# Editing a nanobody against a Lysinibacillus DUF2624 protein

An asparagine, standing where a short loop runs into a helix, marked the binding site on the target, a DUF2624 family protein from Lysinibacillus. The binder was a nanobody of 123 residues, numbered sequentially rather than by an antibody scheme. All structures and outcomes described here were computed rather than measured.

Target sequence: MKQFELIEAFLSMSDKEIVNYAKQYDVHLSVQEVRSLRPLVHRANITWIITGIPNSFLRDVEQIIGRKKLKKLLQYYDLYKQK

Starting nanobody: QVQLVESGGGLVQAGGSLRLSCTASGRTSSLGSVAWFRQAPGKERDRVSAISVDYGTTWYHDSVKGRFTISRDNAKNTVYLQMNSLKPEDTAVYYCAASKNVFPRNPANYGYWGQGTQVTVSS

Computed backbone of the complex, before any changes:
């Protein structure tokens, strides 16, 4: 499924590739932020496309990258779902 | 335990406006999103709009974009749906629903529901 492929693609990217990818969405992550996010990505579940993203997971992401960056990511996630 | 109470439904002429309110009480700190669903007779409940509790990110069904606006007053634990330029096809029972998760697609993934409020748009 496409959602399964997104998680696997993220896990296969280098830290710098993720930084560059996020810039395309005007999200400027540091390499250290990316490294801190990697353990959380292993908790991600492709069924969340249907069941919704647990708010506790989003709060954990917020602790690493901050509220402003997380809001931008959520806006792009929501726009993607609408299409 | 979370309780949701809707208000603001009623009868309105086409082109008119209504504002629905959904007030949450109980253990609301665990909520991730609130959504409005609507159900016309003989149809399934469809998600109309949603808002993330912590982040304020919104979603709208294409049929209501530009006419409806969802918002939240965090101090009052209240989510609003401002419905402008109403059409007869907007006639339905409107339900407030909440989930611990952000943006579930299906009604089955919302754990808390209000009683519903009737919106009737006359031609």

In the starting model, binder CDR2 lay against the target's helices, while CDR3 followed the loop from target G52 to P54, just before that asparagine, N55. Each candidate was compared with the parent sequence, the best design up to that point.

## 1. D54N/K100D

With D54N/K100D, the binder was predicted to bind about as well as before. Binder D54 had formed a salt bridge with target R59 and hydrogen bonds with target N55 and R67; the neutral asparagine kept only the backbone bond to R67. New backbone hydrogen bonds from binder D100 and S30 to target N55 may have offset the loss. The parent sequence was kept.

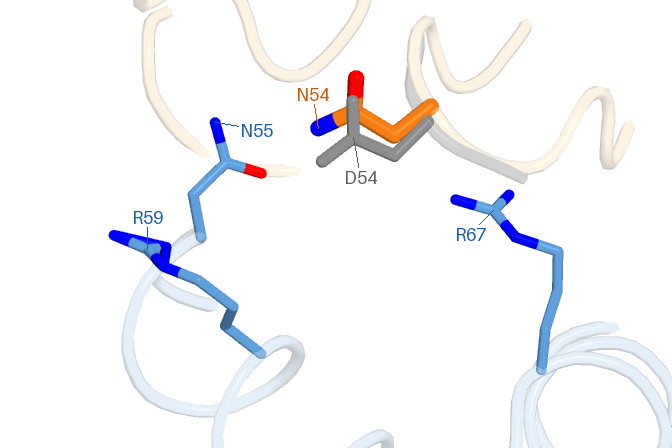
D54N is shown with target N55, R59 and R67; in the close-ups, old side chains are gray, new ones orange and target residues blue. Throughout, dashed lines are the polar contacts of just the one model drawn; the discussion ignores those that don't recur across predictions.

## 2. S29E/L31F

S29E/L31F was likely a wash. Before and after the edits, these CDR1 positions only grazed target R59 and N55, respectively. The glutamate formed no salt bridge and the aromatic ring found no real packing, so neither had an evident benefit. They were not retained.

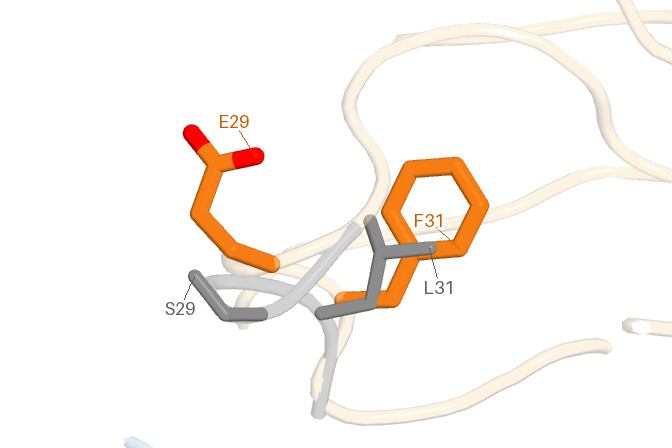
S29E/L31F is shown, with no target residue near enough to draw.

## 3. N101G/V102T/P104S

Given N101G/V102T/P104S, the binder was expected to bind far worse. In CDR3, N101 had hydrogen-bonded to the backbone of target T51 and lain along the adjoining loop, V102 had contacted target I53 and L58, and P104 had rested on target T51 and G52. The candidate could not be placed reliably and was dropped. Lost packing and added flexibility were plausible causes.

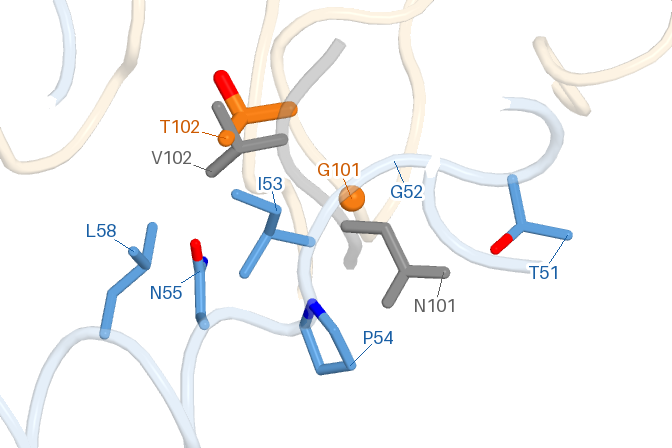
V102T and N101G are shown with target T51 through N55 and L58.

## 4. S30N/T57I/K100N

When S30N/T57I/K100N was modeled, the complex was stabilized. In CDR1, N30 gained a hydrogen bond to target R59, and binder N100 and L31 formed backbone hydrogen bonds with target N55. In CDR2, I57 met target L74 and Q75 as the threonine had, with a more hydrophobic surface. Binder R47 no longer sat near the like charge of target K81, although binder W59 and P104 lost some packing. No edit could be credited alone, and all three entered the parent sequence.

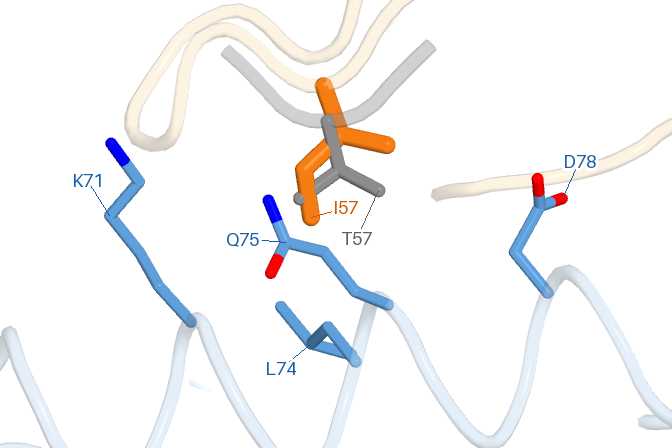
T57I is shown with target K71, L74, Q75 and D78.

## 5. G32N/D54Y/R105H

As for G32N/D54Y/R105H, predicted binding ended up far weaker. No dependable arrangement of the complex emerged. Tyrosine could not reproduce the salt bridge from binder D54 to target R59, histidine shortened a CDR3 side chain that had reached target K81 and Q82, and asparagine added bulk to CDR1 near target N55. Any of these could have contributed, and the candidate was rejected.

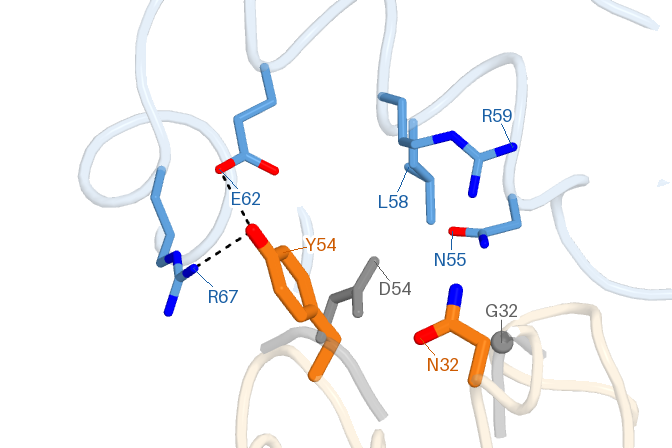
D54Y and G32N are shown with target N55, L58, R59, E62 and R67.

## 6. G32A/Y55G/N100S

G32A/Y55G/N100S was likely a large setback, and was discarded. Binder Y55 had nestled among target L58, R67, L70, K71 and L74 and hydrogen-bonded to target E62, contacts that glycine has no side chain to supply. The position of the edited binder was too uncertain to interpret. Losing binder G32, or disturbing the backbone bond from position 100 to target N55, may also have mattered.

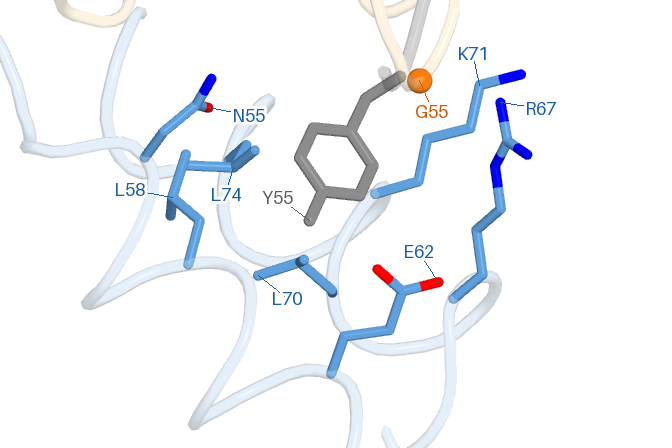
Y55G is shown with target N55, L58, E62, R67, L70, K71 and L74.

## 7. S29D/N100F

Given S29D/N100F, the binder was expected to bind no differently. Binder position 29 kept its backbone hydrogen bond to target R59, and position 100 kept its own to target N55. Main-chain bonds can survive very different side chains, which probably explained the tolerance. The parent sequence stood.

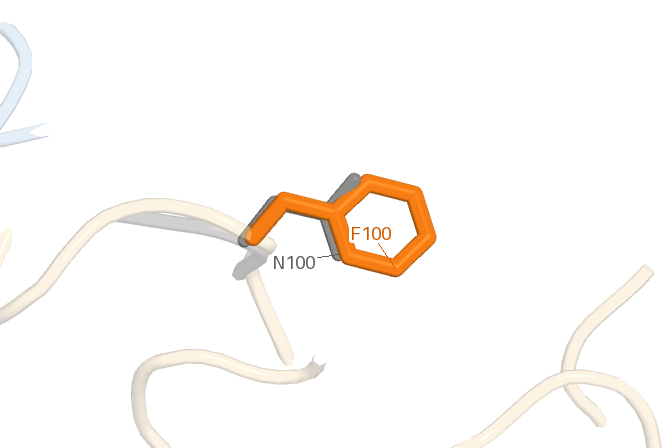
N100F is shown, with no target residue within drawing range.

## 8. D54N/N101G

When D54N/N101G was modeled, the complex was strongly destabilized. The binder had no trustworthy placement, and the edits were abandoned. D54N had been tolerated in candidate 1, albeit in a different background, whereas N101G had also appeared in candidate 3. Suspicion therefore fell on the loss of the binder N101 side chain, which had bonded to target T51 and covered the neighboring loop.

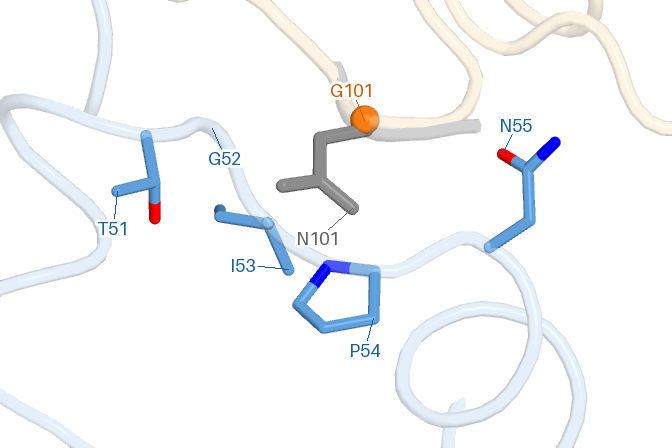
N101G is shown with target T51, G52, I53, P54 and N55.

## 9. S29T/S33A/W59Y

With S29T/S33A/W59Y, the binder ended up with better predicted binding. The edited positions did not explain this: T29 kept the backbone bond to target R59, position 33 still made no lasting contact, and Y59 gave up the tryptophan's contacts with target Q82. The benefit may have been indirect, since binder Y55 gained a backbone hydrogen bond to target K71, and binder V102 and R105 settled against target N55 and I50, respectively. The candidate became the parent sequence.

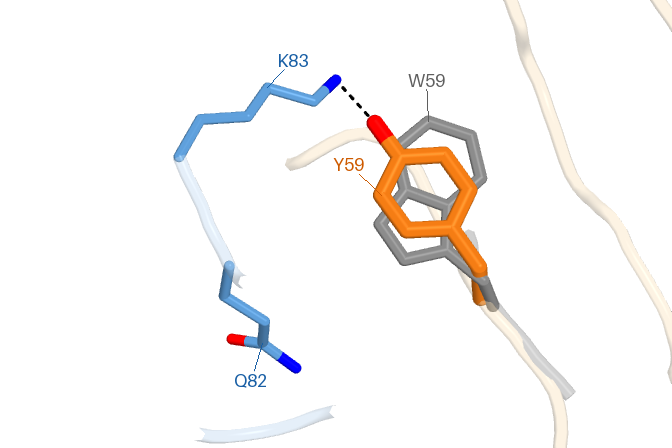
W59Y is shown with target Q82 and K83.

## 10. L31R/N101H/F103I

L31R/N101H/F103I was likely a severe setback. Histidine replaced binder N101 against the target loop, and isoleucine replaced the F103 ring that had lain across target L74, Y77 and D78. Arginine added positive charge to CDR1, near target N55. With no credible model of the complex, these effects could not be separated, and none of the edits was kept.

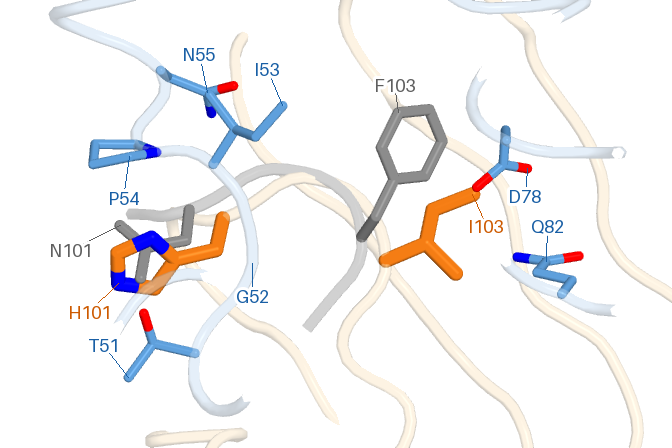
N101H and F103I are shown with target T51 through N55, D78 and Q82.

## 11. R105S/N106G

Given R105S/N106G, the binder was expected to bind better. Binder S105 preserved the arginine's contacts with target I50 and added hydrogen bonds to target K81 and the backbone of target I49. G106 made no persistent contact, but binder N109 gained a bond and packing with target I50, and binder N101 gained packing with target T51. The smaller residues may have let CDR3 sit closer, without a positive charge near target K81. Both edits were carried forward.

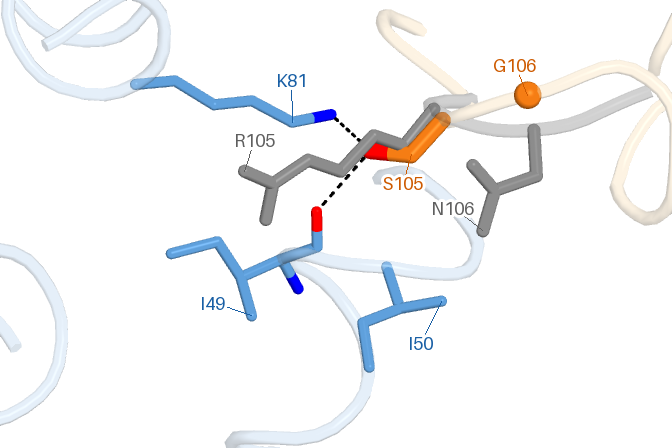
R105S/N106G is shown with target I49, I50 and K81.

## 12. T29S/Y55I/F103I

When T29S/Y55I/F103I was modeled, the complex was greatly destabilized. Binder S29 kept its bond to target R59, but I55 lost the tyrosine's hydrogen bonds to target E62 and K71 and its reach to target L58 and L74. Binder I103 touched target K81 but no longer covered target L74, Y77 and D78. Branched isoleucine seemed a poor substitute for one or both rings, and the parent sequence was retained.

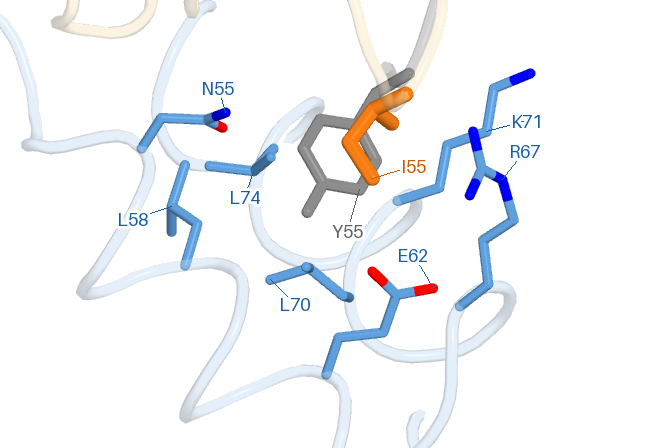
Y55I is shown with target N55, L58, E62, R67, L70, K71 and L74.

## 13. Y59L/N100H/S105F

As for Y59L/N100H/S105F, the binder was predicted to bind worse. Binder L59 gained packing with target D78, and H100 kept the backbone bond to target N55. F105 stayed against target I50 but, lacking a hydroxyl, lost the serine's bonds to target I49 and K81. That loss, along with the backbone bond from binder Y55 to target K71, may have accounted for the decline. The candidate was set aside.

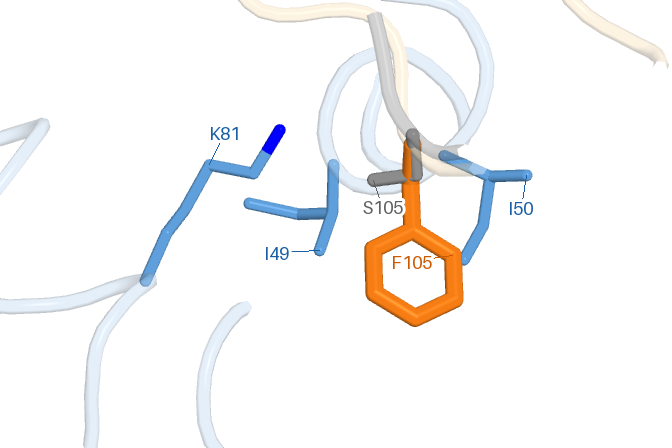
S105F is shown with target I49, I50 and K81.

## 14. L31N/I57T/N109T

L31N/I57T/N109T was likely a major setback. Binder N31 kept the backbone bond to target N55, but T57 lost the isoleucine's packing with target L74, Q75 and D78, and the shorter T109 lost the bond to the backbone of target I50. Bonds from binder N30 to target R59 and from binder Y55 to target K71 also disappeared. The damage appeared to be spread across the interface, and the edits were dropped.

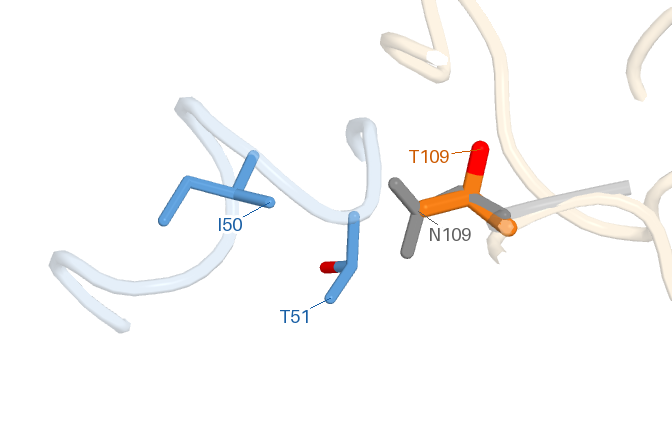
N109T is shown with target I50 and T51.

## 15. T58L/N101L/S105I

Given T58L/N101L/S105I, the binder was expected to bind much worse. Binder position 58 still only skimmed target D78. L101 covered the same loop as the asparagine but could not bond to the backbone of target T51, and I105 traded the serine's hydrogen bonds for a backbone bond to T51. Binder Y55, F103 and N109 also lost hydrogen bonds. Hydrophobic contact apparently could not replace polar pairing here, and the candidate was rejected.

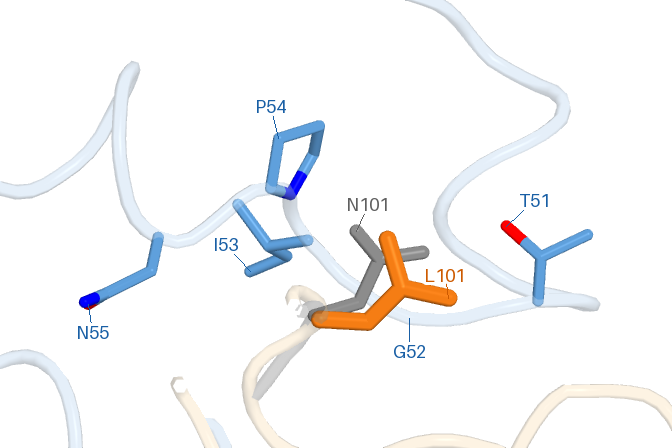
N101L is shown with target T51, G52, I53, P54 and N55.

## 16. Y55E/Y59L/F103L

When Y55E/Y59L/F103L was modeled, the stability of the complex was essentially unaffected. Binder E55 lost much of the ring's packing and its bond to target E62, but kept the backbone bond to target K71, a lysine whose charge may have suited it. Binder L103 still met target Y77, D78 and K81, while L59 remained peripheral. Neither ring thus appeared indispensable, though the parent sequence was kept.

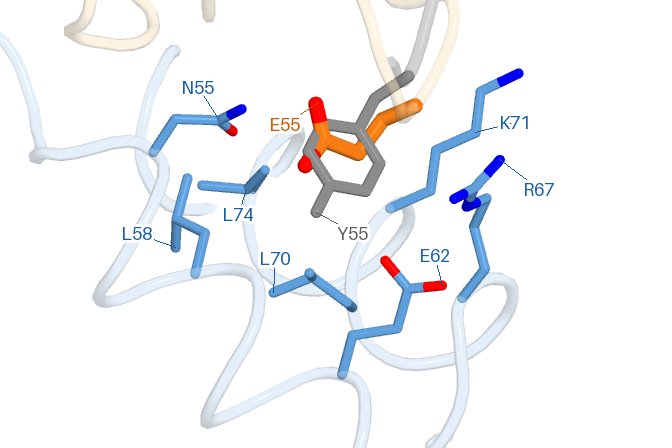
Y55E is shown with target N55, L58, E62, R67, L70, K71 and L74.

## 17. N30D/Y55T/N109D

With N30D/Y55T/N109D, predicted binding ended up about where it had been. Binder D30 turned the hydrogen bond with target R59 into a salt bridge, whereas T55 retained contact only with target K71, including the backbone bond. Binder D109 lost its bond to the backbone of target I50, but S105 gained one. Gains and losses may have balanced, and the edits were not adopted.

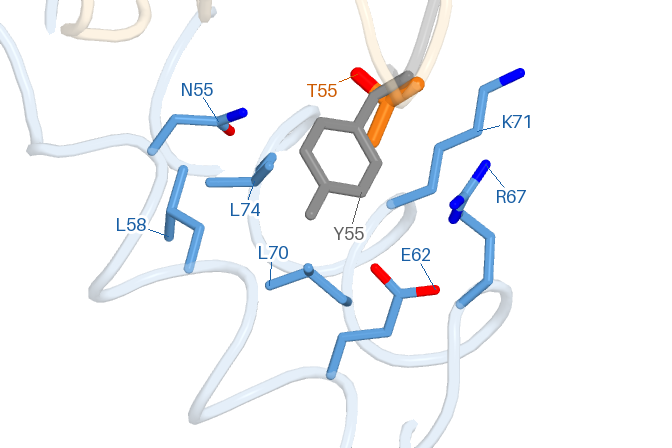
Y55T is shown with target N55, L58, E62, R67, L70, K71 and L74.

## The resulting design and what the target favored

The best design was candidate 11, which carried S29T/S30N/S33A/T57I/W59Y/K100N/R105S/N106G. It was predicted to bind far better than the starting nanobody, with moderate confidence in the modeled interface.

Final nanobody: QVQLVESGGGLVQAGGSLRLSCTASGRTTNLGAVAWFRQAPGKERDRVSAISVDYGITYYHDSVKGRFTISRDNAKNTVYLQMNSLKPEDTAVYYCAASNNVFPSGPANYGYWGQGTQVTVSS

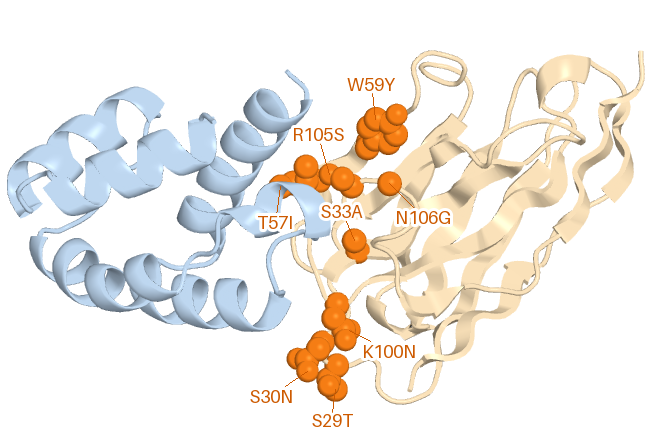
The final complex is shown with the target in pale blue, the binder in pale orange and the side chains that differ from the start as orange spheres.

Because edits always came in groups, the preferences at single positions remained inferences. The predictions favored a CDR3 that hydrogen-bonded to the target backbone from I49 to N55. This called for asparagine at binder position 101, a small polar serine at 105, and asparagine or perhaps aspartate at 109. Binder V102 supplied a backbone bond and packing, while position 100 bonded through its main chain and accepted varied side chains.

Along the target's helices, the predictions favored isoleucine at binder position 57, phenylalanine or leucine at 103, and asparagine or aspartate at 30, facing target R59. Binder D54 paired with the same arginine, though its charge was dispensable in one candidate. At binder position 55, tyrosine made the broadest contact, but glutamate and threonine were tolerated in candidates that kept the backbone bond to target K71.

The predictions argued most consistently against replacing binder N101 or placing bulky hydrophobic residues at 105. Replacements of binder G32, isoleucine at 103, and glycine or isoleucine at 55 also appeared only in candidates with much weaker predicted binding.